Biochemist: The target is UPF0122 protein GX090_05970 from a Bacillota bacterium, possibly just one domain of it. The site is a mostly helical surface mixing leucines with charged residues.

Target sequence: MDNRTRLILLYDFYGPLLTDRQRELFELHHQYDLSLGEIAENFQISRQAVHDLLRRTVSQLHHYEEKLQLMVKHFQRQALLQQLEQALAGGNVDAARALAGQLKNS

Starting 75-residue minibinder: LPWLTPEEIKEKREVYEKKYKKMRDELKEEWIKENPDSDGSEEDKLKFAEKFAEKVEEGDNELLDELIDKLLEKR

The predicted pose of the binder on its target:
């Protein structure tokens, strides 16, 4: 998974915890592909202020994941769900029940 | 292709943001009632984030239980 995709996923999980300004600048840069200069012009702040705020926003998203791990849990559950589907398709009921137990304890 | 278009990203974000914005706002109202002296410190921000994560996990657990039950029934 590339860095842009990872960052968009972090934003999907933790965006509601950011300030309105952080979300707005993140969206303009990472979703609508505006350059830092274009964002600075739109908000009439310096290019360095935009850069610093975006860096703090990215750092905050990583900090939330470090502490809360919603994204890691999501992907771990997705992997176990895929294994459960495969066990059921193969008729392996015992493996399916074990995987279901793992999912409920995840 | 695995890449989402800009339009697909915007659409997913609008649905996601609306759902979690409502949940965040409801939690914020409860937080203010339970923590009237909260000052927005980093400690308070993390405590609120922990409550937000708990609500997300509760919803995820409910959906997971439903999905598991459906998968086991569809043998």
């Amino acid at each position: 998974m590339d860095n842009r995709t990872r960052l968009i996923l972090l934003y999907d999980f933790y965006g509601p915890l950011l300030t309105d300004r952080q979300r707005e600048l993140f969206e303009l840069h990472h979703q609508y592909d505006l350059s830092l200069g274009e964002i600075a012009e739109n908000f009439q702040i310096s290019r360095q202020a935009v850069h610093d705020l975006l860096r703090r926003t990215v750092s905050q998203l990583h900090h939330y994941e470090e502490k809360l791990q919603l994204m890691v849990k999501h992907f771990q559950r997705q992997a176990l769900l895929q294994q459960l589907e495969q066990a059921l398709a193969g008729g392996n009921v015992d493996a399916a029940r074990a995987l279901a137990g793992q999912l409920k304890n995840s | 292709l695995p890449w989402l278009t800009p339009e697909e990203i915007k659409e997913k974000r609008e649905v996601y943001e609306k759902k979690y914005k409502k949940m965040r706002d409801e939690l914020k109202e409860e937080w203010i009632k339970e923590n009237p002296d909260s000052d927005g410190s980093e400690e308070d921000k993390l405590k609120f984030a922990e409550k937000f994560a708990e609500k997300v996990e509760e919803g995820d657990n409910e959906l997971l239980d439903e999905l598991i039950d459906k998968l086991l029934e569809k043998r």

Structural biologist: Each mutation's effect is inferred from a prediction of the complex, so structures and outcomes are computed, not measured. Each candidate is built on and compared with the incumbent, the best design so far.

Biochemist: Does the L64I, I68M variant gain or lose affinity?

Structural biologist: It loses predicted affinity and is set aside. Both mutations lie in the binder's second helix, and the pose changes. Position 64 keeps target L103 but loses R77 and L81, while 68 trades target L103 and K104 for L84 and A100. Shape may matter here beyond hydrophobicity.

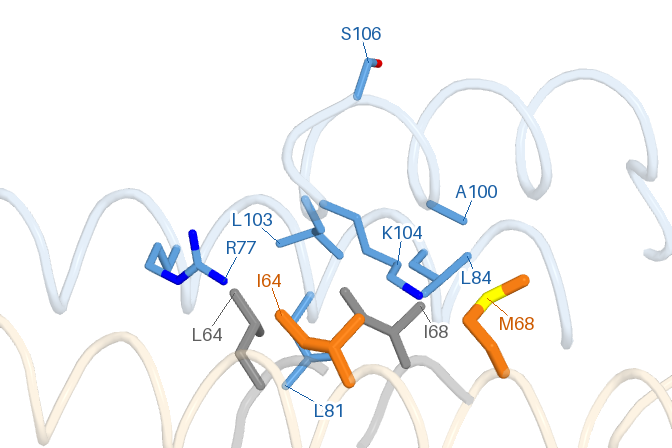
L64I and I68M near target R77, L81, L84, A100, L103 and K104, with old side chains gray, new ones orange and target residues blue. Here and below, any dashes link polar atoms that lie close in one sampled model; a bond that most other predictions lack is treated as absent in the text.

Biochemist: Do I32K, D60W and L67Y improve binding, or are they a liability?

Structural biologist: They improve predicted binding and become the incumbent. In the second helix, D60 only grazed target R77, whereas tryptophan lies against F13, L70 and H74. Y67 retains target L81 and adds a hydrogen bond to E85. Position 32 has no steady contact either way. Added aromatic surface plausibly helps, though the pose shifts and no mutation is isolated.

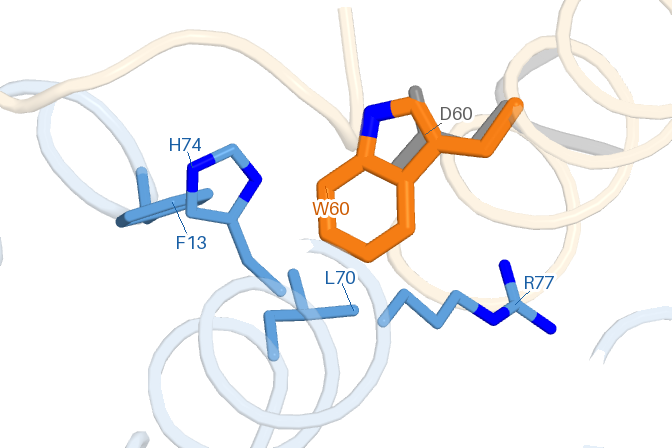
D60W with target F13, L70, H74 and R77.

Biochemist: Is it true that R24L with E50K would leave binding unaffected?

Structural biologist: Yes, essentially, in the prediction, so the incumbent stays. First-helix position 24 loses a hydrogen bond to target P16's backbone but also sheds a like-charge neighbour, target R23, perhaps a fair exchange. Position 50 touches target L68 with either charge.

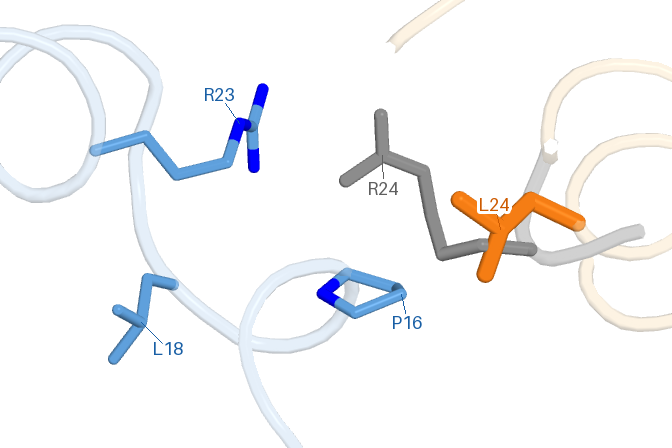
R24L with target P16, L18 and R23.

Biochemist: Do I9S and F52Q make the association less stable?

Structural biologist: Yes, far less in the model, and they are dropped. Binder I9 rested on target L9, D12 and H74, and F52 on P16 and L17. The candidate cannot be placed confidently, so I can only infer that polar replacements remove needed hydrophobic contact.

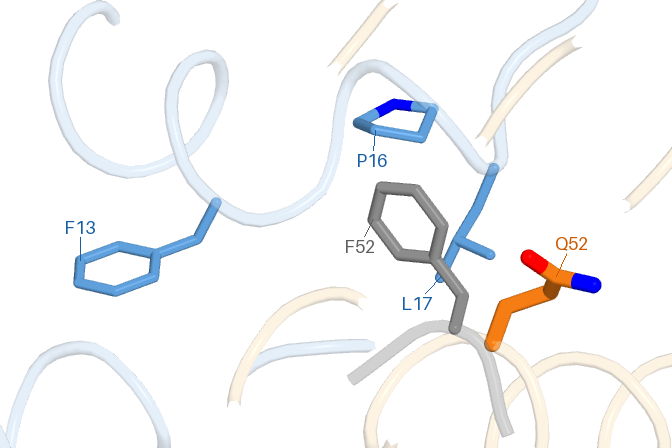
F52Q with target F13, P16 and L17.

Biochemist: How do E50F and A53L affect recognition of the target?

Structural biologist: Predicted recognition suffers badly, so neither is kept. Binder E50 touched target L68, and A53 sat against L68 and L70. No reliable pose emerges; larger side chains may crowd this close approach of the second helix.

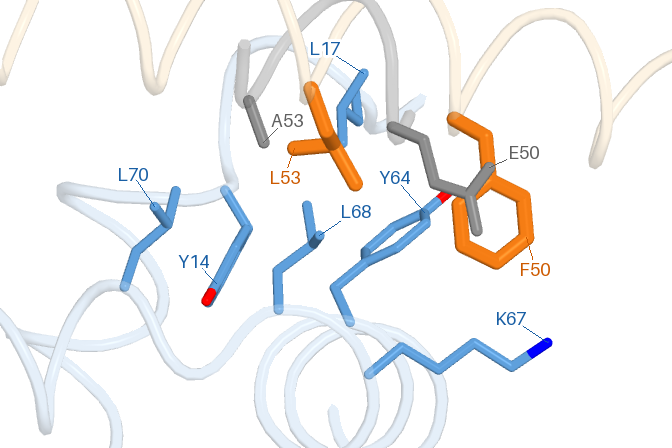
A53L and E50F with target L17, Y64, K67, L68 and L70.

Biochemist: Would I regret ordering E50D with D65E?

Structural biologist: Probably; predicted binding gets worse, and the incumbent stands. The shorter D50 hardly reaches target L68, while the longer E65 now meets K104. Binder L4 and P6 also lose contacts, so reach at 50 is only one possible explanation.

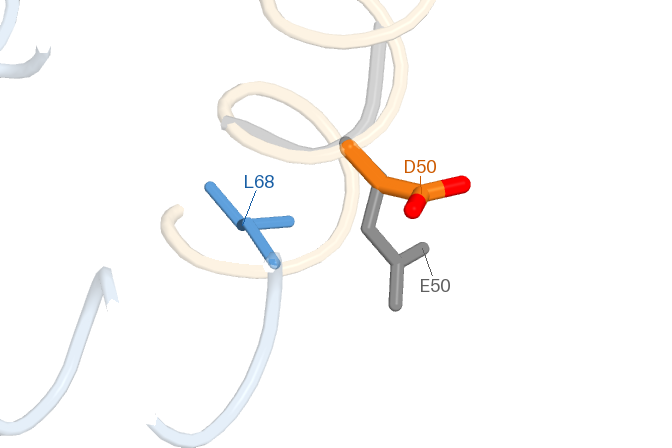
E50D with target L68.

Biochemist: Does K12A with L46E gain or lose affinity?

Structural biologist: It gains a great deal of predicted affinity and becomes the incumbent. Second-helix L46 merely leaned on target K67; glutamate forms a salt bridge with it and a hydrogen bond to H63. Position 12 has no steady contact before or after. The pose also shifts, bringing binder R13 to target Q78 and L81, so the gain may extend beyond the new charge pair.

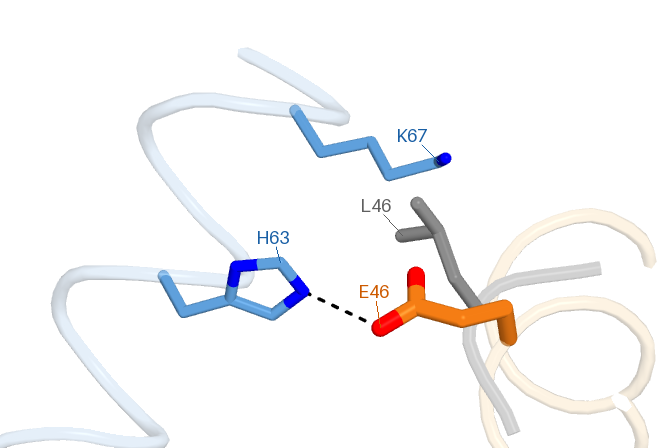
L46E with target H63 and K67.

Biochemist: Are E46V, E57Y and I68L an improvement or a liability?

Structural biologist: A major predicted liability, so they are discarded. V46 cannot make glutamate's bonds to target H63 and K67. Y57 gives up the salt bridge to target K73, though it hydrogen-bonds to R77. Binder L68 keeps isoleucine's partners, which points suspicion toward the lost acids.

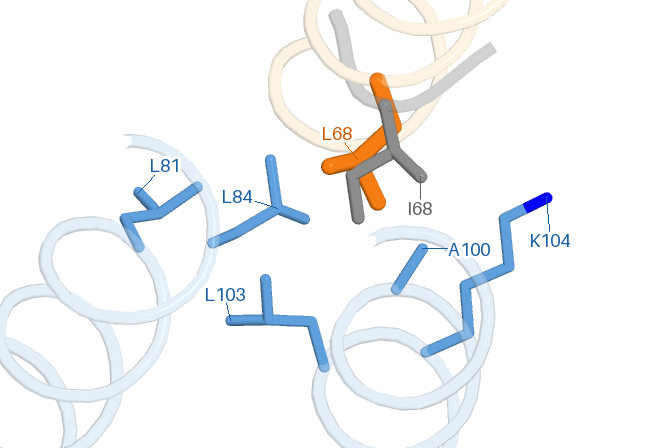
I68L with target L81, L84, A100, L103 and K104.

Biochemist: Would L64F, D65N and L71F leave binding unaffected?

Structural biologist: No, predicted binding drops sharply, and the incumbent remains. Binder L64 fitted against target R77, L81 and L103, and L71 against L84 and L88. Neither phenylalanine holds a steady contact in the shifted pose, suggesting the rings fit poorly. Position 65 skims target K104 either way.

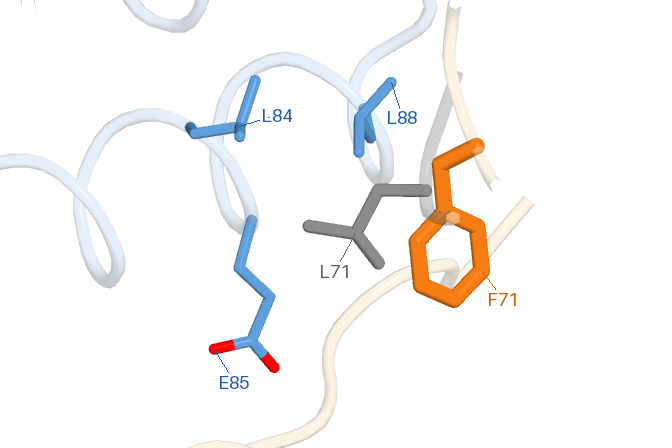
L71F with target L84, E85 and L88.

Biochemist: Do Y16Q, E57Q and I68R destabilise the association?

Structural biologist: Yes, the modelled association is much weaker, so they go no further. First-helix position 16 leaves target L81, Q57 lacks the charge to pair with K73, and R68 retains only A100, losing L103 and K104. Hydrophobic and ionic losses probably both contribute.

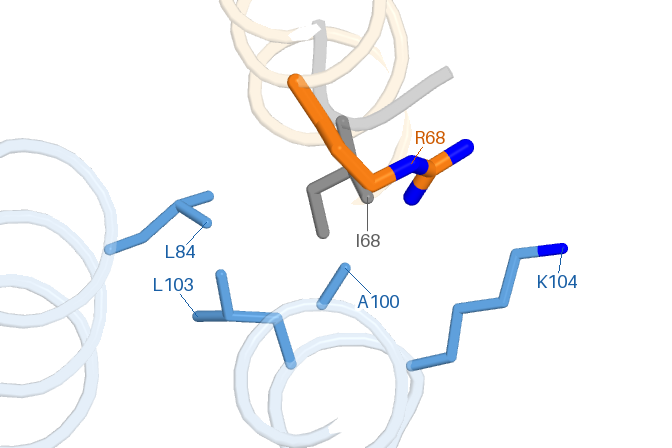
I68R with target L84, A100, L103 and K104.

Biochemist: Can you help me understand how R13H and I68F affect recognition?

Structural biologist: Recognition suffers greatly in the prediction; the incumbent holds. Binder R13 hydrogen-bonded to target Q78 and formed a salt bridge with E85. Histidine, shorter and mostly uncharged, keeps only the L81 contact. F68 trades target A100 and K104 for L84 as the pose moves. Either mutation could be responsible.

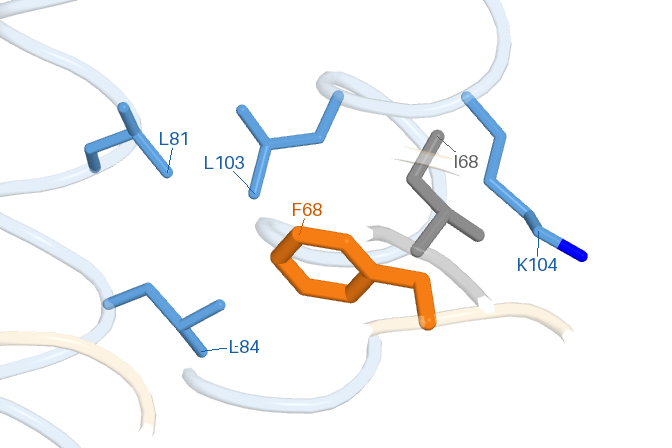
I68F with target L81, L84, L103 and K104, the old binder laid onto the new pose.

Biochemist: Is K32Y with L64I something I'd regret ordering?

Structural biologist: Probably; binding is predicted to worsen, so it isn't adopted. In the incumbent, first-helix K32 now touches target P16 and R23, and tyrosine keeps both without the charge repulsion. I64, however, loses target R77 and L103. Isoleucine again makes fewer contacts there, perhaps because it branches nearer the backbone.

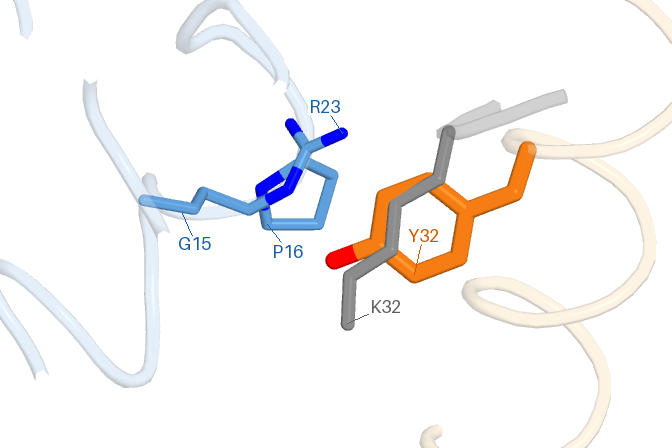
K32Y with target G15, P16 and R23.

Biochemist: Does the I9V, Y16A, Y67R variant gain or lose affinity?

Structural biologist: It loses much of its predicted affinity and is dropped. Binder position 9 leaves target E85, and 16 leaves L81. R67 still touches target L81 but loses tyrosine's hydrogen bond to E85, with no salt bridge replacing it. The pose shifts and binder R13 disengages, suggesting these contacts support one another.

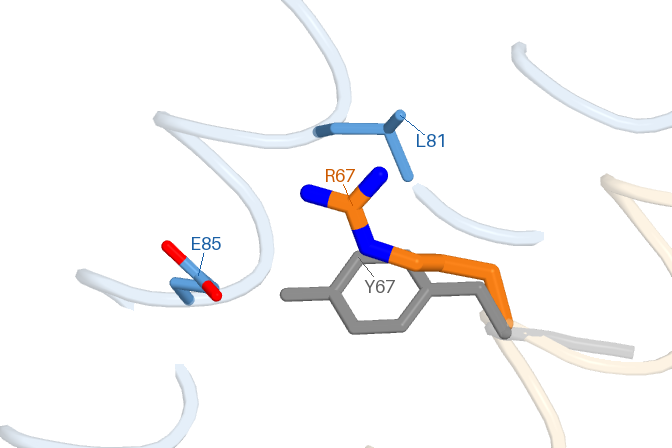
Y67R with target L81 and E85.

Biochemist: Do K28E, N35R and F52W help binding or hurt it?

Structural biologist: Neither; they are predicted to be neutral, and the incumbent stays. Binder position 28 loses its salt bridge to target D12. Loop position 35 exchanges hydrogen bonds to the target backbone for a salt bridge with D20. W52 keeps target P16 and L17 and adds F13, Y14 and L70. Gains and losses may cancel.

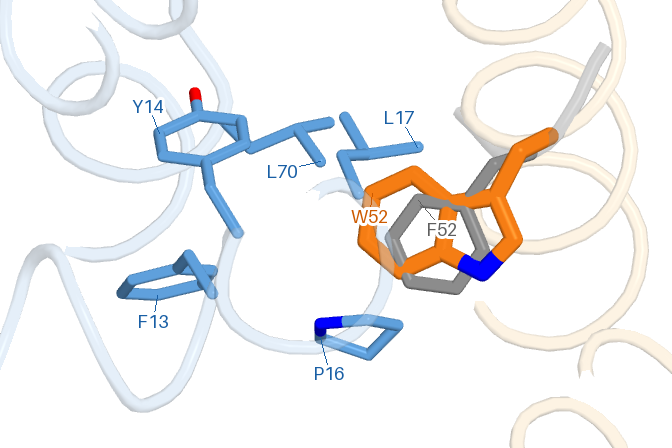
F52W with target F13, Y14, P16, L17 and L70.

Biochemist: Is it true that R13K with K32G would leave binding unaffected?

Structural biologist: No, predicted binding falls steeply, so both are left behind. K13 preserves the salt bridge to target E85 but loses Q78 and L81, suggesting arginine offers more than charge. G32 also loses target P16 and R23, and glycine can destabilise a helix.

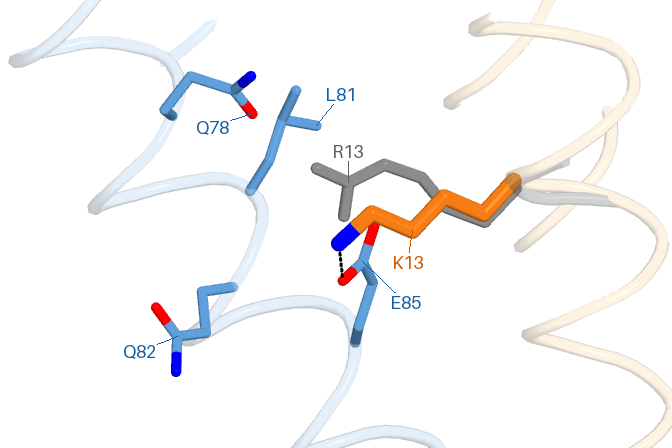
R13K with target Q78, L81, Q82 and E85.

Biochemist: Do D37S and E46N make the association less stable?

Structural biologist: No, predicted stability is about the same, and the incumbent is retained. Loop position 37 loosens its contact with target T19 but sheds a like charge near D20. N46 still touches target K67, without the salt bridge or the H63 hydrogen bond. Either those bonds are dispensable or D37S compensates.

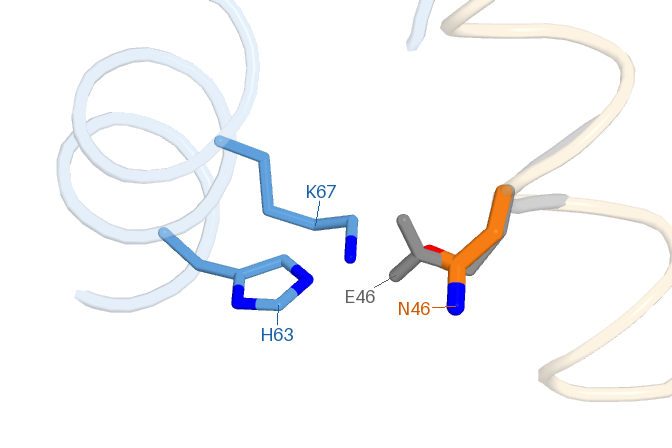
E46N with target H63 and K67.

Biochemist: Which design comes out best overall?

Structural biologist: The one carrying K12A, I32K, L46E, D60W and L67Y, with a confidently modelled interface and far better predicted binding than the start.

Final sequence: LPWLTPEEIKEAREVYEKKYKKMRDELKEEWKKENPDSDGSEEDKEKFAEKFAEKVEEGWNELLDEYIDKLLEKR

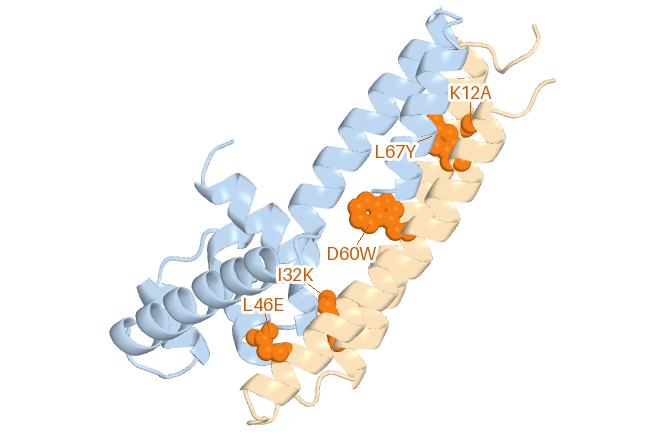
The whole final complex, target pale blue and binder pale orange, with side chains that differ from the start as orange spheres.

Biochemist: So what does this target want from a binder?

Structural biologist: Mutations came in groups, so single-position preferences are inferences. The predictions favor a hydrophobic second-helix face: an aromatic at 52 against target P16 and L17, small A53 against L68 and L70, and W60 against K73, H74 and R77. Binder L64, I68 and L71 cover the target's leucines at 81, 84, 88 and 103, while binder Y16 and Y67 meet target L81.

Around that core, they favor arginine at 13 for target Q78 and E85, glutamate at 57 for target K73, and glutamate or perhaps asparagine at 46 beside target K67. They argue against added bulk at 53, a polar residue at 52, shrinking 9 or 16, and replacing 64, 68 or 71, even with other hydrophobic side chains.